A phenylalanine, covered by the start of the binder's first helix, stood out in this site on the Arabidopsis thaliana UPF0725 protein At4g17990. All structures and binding outcomes here came from prediction, and none from measurement.

Target sequence: MEDDEKCREFWSRVAESQGFDVEHLMDDKPKSCLLDYQNSDFDTEVFLNAKLGIHKYNMLQGTNLQLSCIEKCNSRITTVCIGYYITLVAKDPSAGGSLVTFQTKVVHEDYSKINTLTVYLARLKSQPPPDEEIGGAKTGLGSSILGTCIHPCKSVSSKSVETEENVKQPNERLKARNAVFYIRYRYYPNKGRAPKGNGHKPPRDRIAIIKRTMDIQGLLTLEFDTRYAKTLL

Starting 64-residue minibinder: MFVLLILLWFKLVFNLDPPTIRLLARRMVRRRARRRGGDEEEVEEEVEELEEEIEEAMEEVEIE

A model of the two together, with the target as the first chain:
Amino acid sequence: MEDDEKCREFWSRVAESQGFDVEHLMDDKPKSCLLDYQNSDFDTEVFLNAKLGIHKYNMLQGTNLQLSCIEKCNSRITTVCIGYYITLVAKDPSAGGSLVTFQTKVVHEDYSKINTLTVYLARLKSQPPPDEEIGGAKTGLGSSILGTCIHPCKSVSSKSVETEENVKQPNERLKARNAVFYIRYRYYPNKGRAPKGNGHKPPRDRIAIIKRTMDIQGLLTLEFDTRYAKTLL
Amino acid sequence: MFVLLILLWFKLVFNLDPPTIRLLARRMVRRRARRRGGDEEEVEEEVEELEEEIEEAMEEVEIE
Repeated sequence: MEDDEKCREFWSRVAESQGFDVEHLMDDKPKSCLLDYQNSDFDTEVFLNAKLGIHKYNMLQGTNLQLSCIEKCNSRITTVCIGYYITLVAKDPSAGGSLVTFQTKVVHEDYSKINTLTVYLARLKSQPPPDEEIGGAKTGLGSSILGTCIHPCKSVSSKSVETEENVKQPNERLKARNAVFYIRYRYYPNKGRAPKGNGHKPPRDRIAIIKRTMDIQGLLTLEFDTRYAKTLL
Repeated sequence: MFVLLILLWFKLVFNLDPPTIRLLARRMVRRRARRRGGDEEEVEEEVEELEEEIEEAMEEVEIE
């Protein structure tokens, strides 16, 4: 009872700092609150989430920021998701390689057939908070005023995994903020060195289906699904 | 499965090299296994399985 109350209070204090600056709270962290803090020797997975946050920013702002290094990170684990709050330094090649401090919040959800990565926040730290979030204290309204994205076309380069499903309308479908990626890969259903009995199943092709969407608030989401490729009968 | 799909997308979009992908697979599986409370043997089996799937997928996605 009291431990649950302490944990709720801890998360409330974390939320008050917008989640990025938690080092001063770590000494009082209840063991039941699953939050990891790193300021060095970062997990490689943090690198992925940092690149995804920068990807969102570049799409919305038309910039080409490049990850330089990670300054600090905290991550939060529940039974259904892992949230990452990353402070990093990016390089802006169009500004003579100048360095900027950048913040991003990325959440991985894996619950009840839901498999998503969502970028809730991607911003330059040097800017004061805008007043536009007045009504969205709990909504997490990380909306962006720049919604136009040109990068979906880049993901469809000459060797892209796009299939024939939407052959007649590629240009108008691909210029929106939304893109669908079809990646063919081989699945090995019985990998043990199983003897090749009559139950032997050869490898089968599967198609990964990844939907990248950006809503009107600028929330970037990757939804992951997969299915078997059509088989011969 | 979720880890594999994430890594396939990131490989395509950011052109990650195979050693980086293998390190990522190892870390992502371990972290998710700890969330579920899995023991280390189960974690290592999942990591080995994923590394094999990724190596095979990268061979078939190789593009010139």

That phenylalanine, target F224, belonged to a hydrophobic surface beneath binder helix 1, while helix 2 faced the target's acidic D36, D43 and E45. All edits were to the binder, with the starting design as the first lead.

The first mutant was F10->K/R27->N/R32->L/E60->I. F10 had rested on target L48, L52 and L117, while R27, R32 and E60 had formed salt bridges with target D43, E45 and R186, respectively. Predicted binding was greatly reduced, and no reliable pose emerged. Placing a charge among leucines was a plausible cause, as was removing the salt bridges.

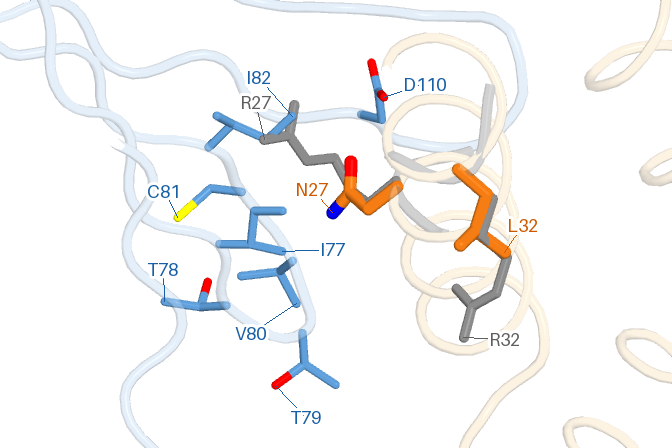
R27->N and R32->L near target I77, I82 and D110, with the old binder overlaid on the new pose, old side chains gray, new ones orange and target residues blue. Only one of the repeated predictions is pictured each time, with dashes for its possible hydrogen bonds; the discussion ignores those that don't recur across predictions.

In L24->R/R31->V, the leucine had touched target T44 and L48, and the arginine had paired with target D36 and D43 and hydrogen-bonded to S75. This mutant ranked far worse and could not be placed with confidence. Either edit could have been responsible, since one charged a nonpolar contact and the other removed a partner for the acids.

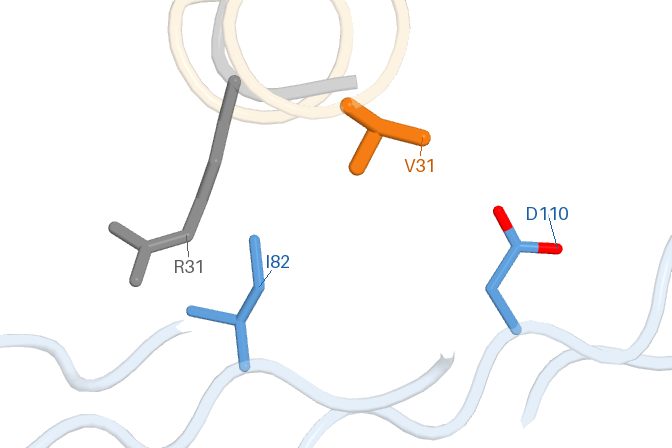
R31->V near target I82 and D110, with the old binder overlaid on the new pose.

Next came W9->Y/E60->H. W9 had occupied a pocket of target L52, F181, I210 and L222, and E60 had paired with target R186 close to the like-charged D205. The pair was predicted to be helpful and became the current lead. Y9 kept the pocket contacts except L52 and hydrogen-bonded to target R212, while H60 lay against target R184. The tyrosine hydroxyl probably suited the pocket's polar edge, though relief of repulsion at position 60 may have contributed.

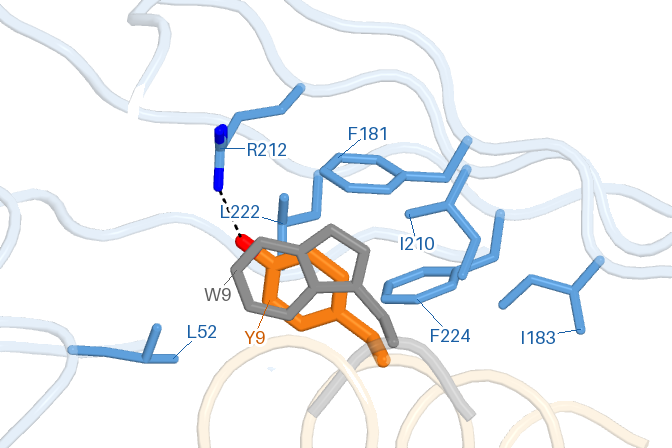
W9->Y among target F181, I210, R212 and L222.

F2->H/E53->W replaced a phenylalanine that had touched target H108, E109, D110, N115, T116 and F224, and a glutamate with no lasting partner. It was predicted to be strongly deleterious. The binder shifted, with H2 retaining only target N115, through a hydrogen bond, and W53 meeting target Y187. Lost packing or the bulky tryptophan might have displaced it.

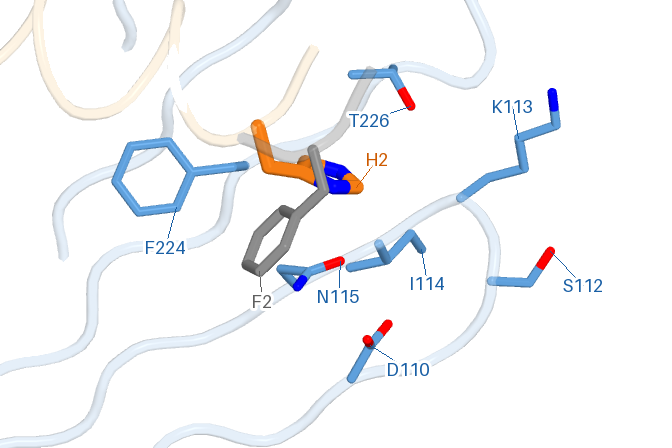
F2->H beside target D110, N115 and F224.

F2->L/R27->Q/R32->Y/A57->V changed the same phenylalanine, along with R27, which had paired with target D43, R32, which had engaged target E45, I82 and H108, and A57, which had touched target Y185. These edits were expected to hurt badly. No dependable pose was found, but taking arginines away from an acidic surface was a reasonable suspect.

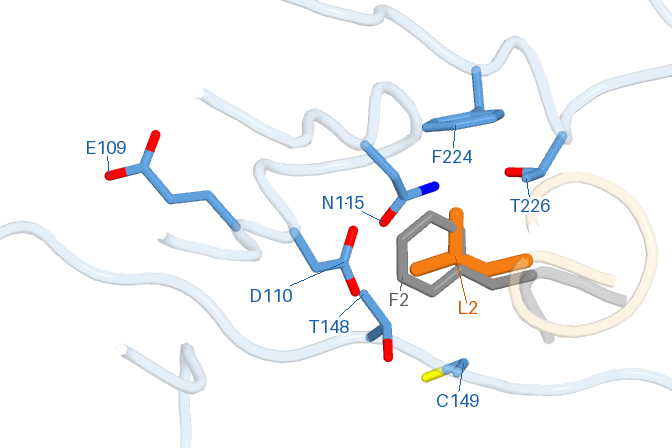
F2->L near target E109, D110, N115 and F224.

Before L24->A/R27->N/R31->K/H60->N, L24 had rested on target T44, E45 and L48, and H60 on target R184. R27 had paired with target D43, and R31 with D43 and E45. The mutant ranked better and took over as the current lead. N27 hydrogen-bonded to the backbone of target T44 and E45, and K31 paired with target D36 and bonded to S75. A24 and N60 only grazed the target. Shorter polar side chains may have fitted helix 2 more closely, although no edit was tested alone.

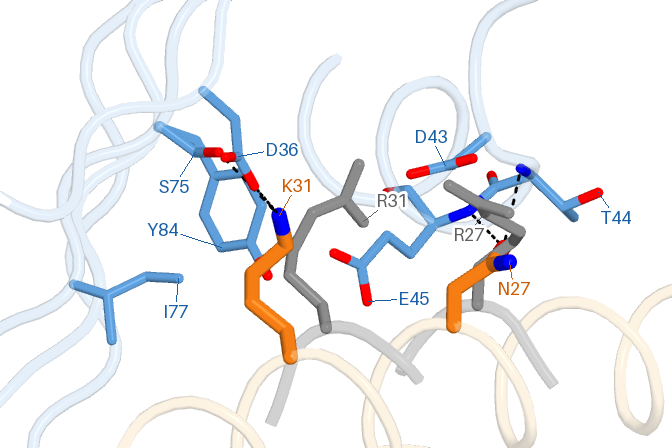
R31->K and R27->N with target D36, D43, T44, E45 and S75.

F2->R/L5->K/Y9->F/L23->N altered F2 and L5, both on target F224, removed the hydroxyl bonded to target R212, and replaced a leucine on target T44. Predicted binding was essentially unchanged, and the current lead stayed. In a shifted pose, R2 bonded to the target backbone at Y111 and S112, and K5 at D225 through R227. F9 remained in the pocket and N23 on T44. The new hydrogen bonds may have offset the lost one.

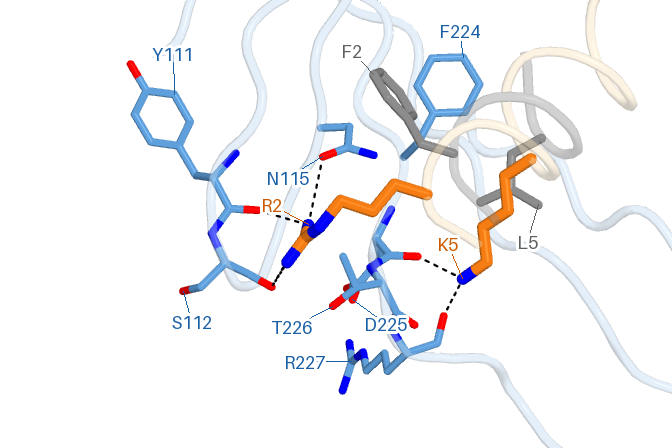
L5->K and F2->R with target Y111, S112, F224, D225 and T226.

The single edit E53->M replaced a glutamate that had only brushed target Y187. It was predicted to be slightly beneficial and was carried forward. M53 lay against target Y185 and Y187, suggesting that a flexible nonpolar chain suited these rings better than a carboxylate.

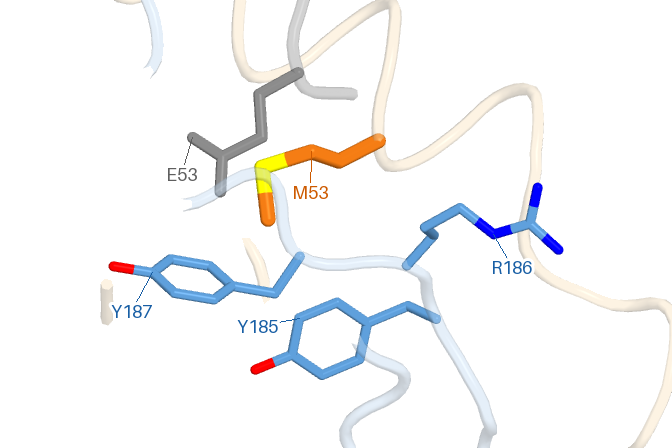
E53->M beside target Y185, R186 and Y187.

L16->W/E52->W enlarged a loop leucine on target L48 and a glutamate without a regular contact. The mutant ranked worse than the current lead. W16 spread over target T44, F47, L48, K51 and E164, and W52 reached target Y188, but binder I6, L8 and F14 each lost a partner. The large rings may have unsettled helix 1.

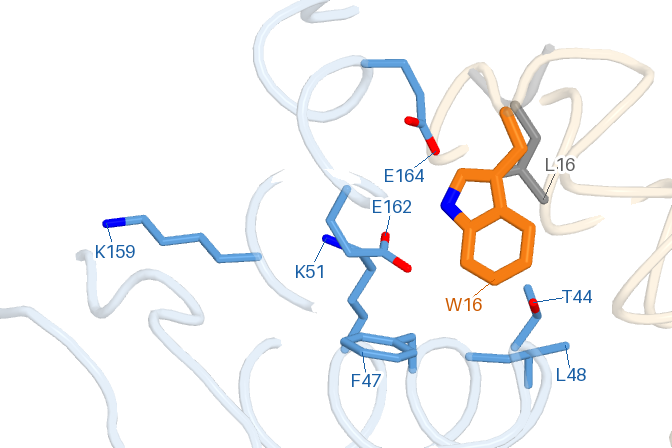
L16->W among target T44, F47, L48, K51 and E164.

Y9->W/A24->L restored starting residues where Y9 had bonded to target R212 and A24 had skimmed target T44, E45 and L48. The reversal was predicted to be harmful. W9 regained target L52 and L24 its original packing, but the R212 bond disappeared. This supported tyrosine at 9, alanine at 24 or both, without separating them.

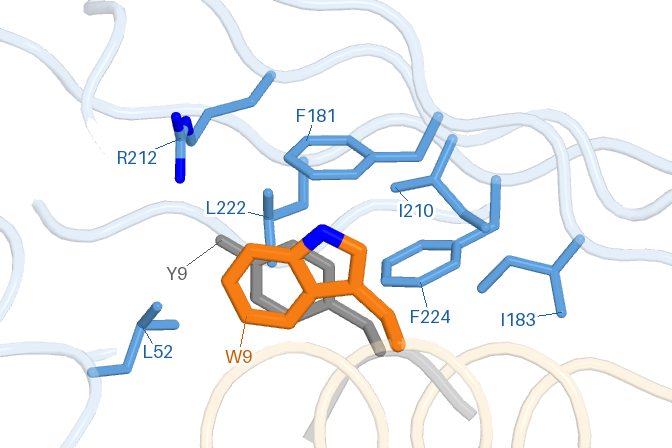
Y9->W among target L52, F181, I210, R212 and L222.

In L12->F/E49->A, the leucine had sat on target L174 and F181, and the glutamate against target K191. The pair was predicted to be about neutral and was not kept. F12 had the same partners as the leucine, and A49 scarcely reached target N190. The larger ring apparently found little more to cover.

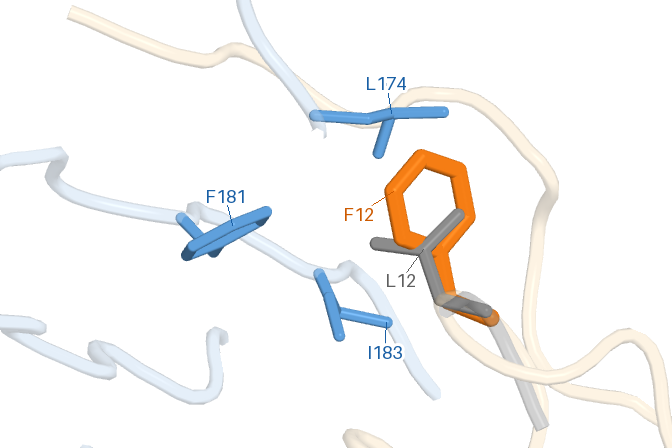
L12->F beside target L174, F181 and I183.

F2->T/L23->E exchanged the phenylalanine lying across target D110, N115, F224 and their neighbours, and the leucine on target T44. Predicted binding was slightly improved, making this the current lead. T2 touched target D110 and hydrogen-bonded to N115, while E23 stayed on T44. The contacts did not explain the gain well, since histidine and arginine at position 2 had also bonded to N115.

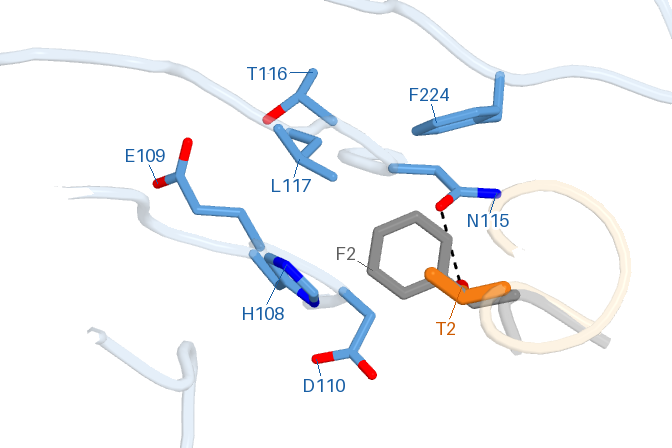
F2->T with target H108, D110, N115 and F224.

L16->V/E23->S/R34->Y/R35->Y followed. L16 had touched target L48 and E23 target T44, while R34 and R35 had formed salt bridges with target D36 and D110, respectively. The combination was expected to hurt. V16 and S23 kept their partners, both tyrosines met target L34, and Y35 bonded to the backbone of target I77 and T78. These contacts probably failed to make up for the lost charge pairs.

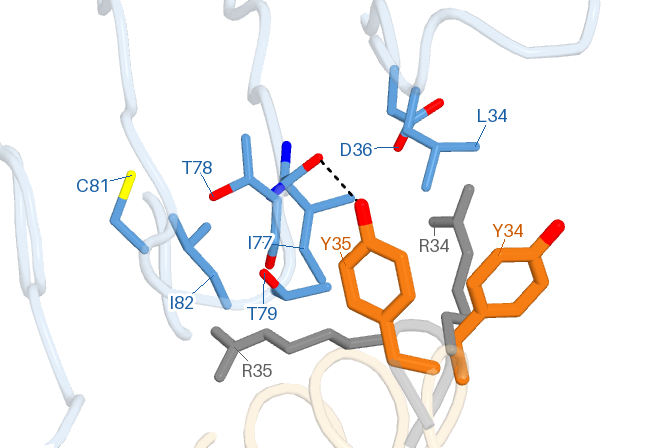
R35->Y and R34->Y near target L34, D36, I77 and T78.

In P19->E/N27->Q/R32->Y/E64->V, P19 had lacked a stable partner and N27 had bonded to the backbone of target T44 and E45. R32 had engaged target I82, H108 and D110, and E64 had paired backbone to backbone with target V180. The mutant ranked worse. The pose moved, Q27 lost target E45, and neither E19 nor Y32 held a contact. V64 kept the backbone pairing and added a bond to target R173, so the helix 2 edits seemed the likelier cause.

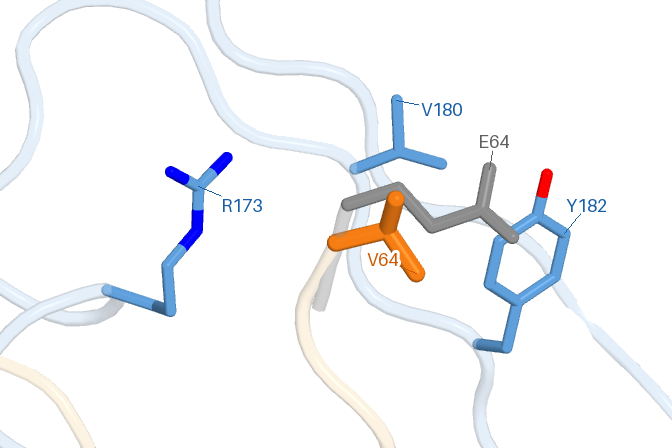
E64->V beside target R173, V180 and Y182.

The best design overall carried F2->T/W9->Y/L23->E/L24->A/R27->N/R31->K/E53->M/E60->N. It ranked far better than the start and had a confidently predicted interface.

Final sequence: MTVLLILLYFKLVFNLDPPTIREAARNMVRKRARRRGGDEEEVEEEVEELEEMIEEAMENVEIE

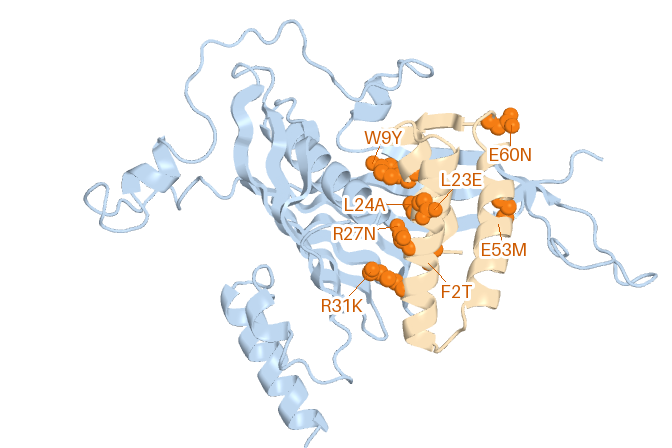
The final complex, with the target pale blue, the binder pale orange and side chains that differ from the start as orange spheres.

The predictions favored a largely hydrophobic helix 1, with L5 and I6 on target F224, F10 and F14 on target L52, and Y9 filling the target's F181 pocket while reaching R212. Threonine sufficed at position 2. On helix 2 they favored a small residue at 24, asparagine at 27 for the target backbone, and positive side chains at 31, 32, 34 and 35 for target D36, E45 and D110. Methionine at 53 suited target Y185 and Y187, and binder residues 62 and 64 paired through their backbone with target Y182 and V180. The changes to avoid, each seen only alongside other edits, were positive charge at 10 or 24, tryptophan at 16, 52 or 53, and uncharged replacements at 31, 32, 34 or 35.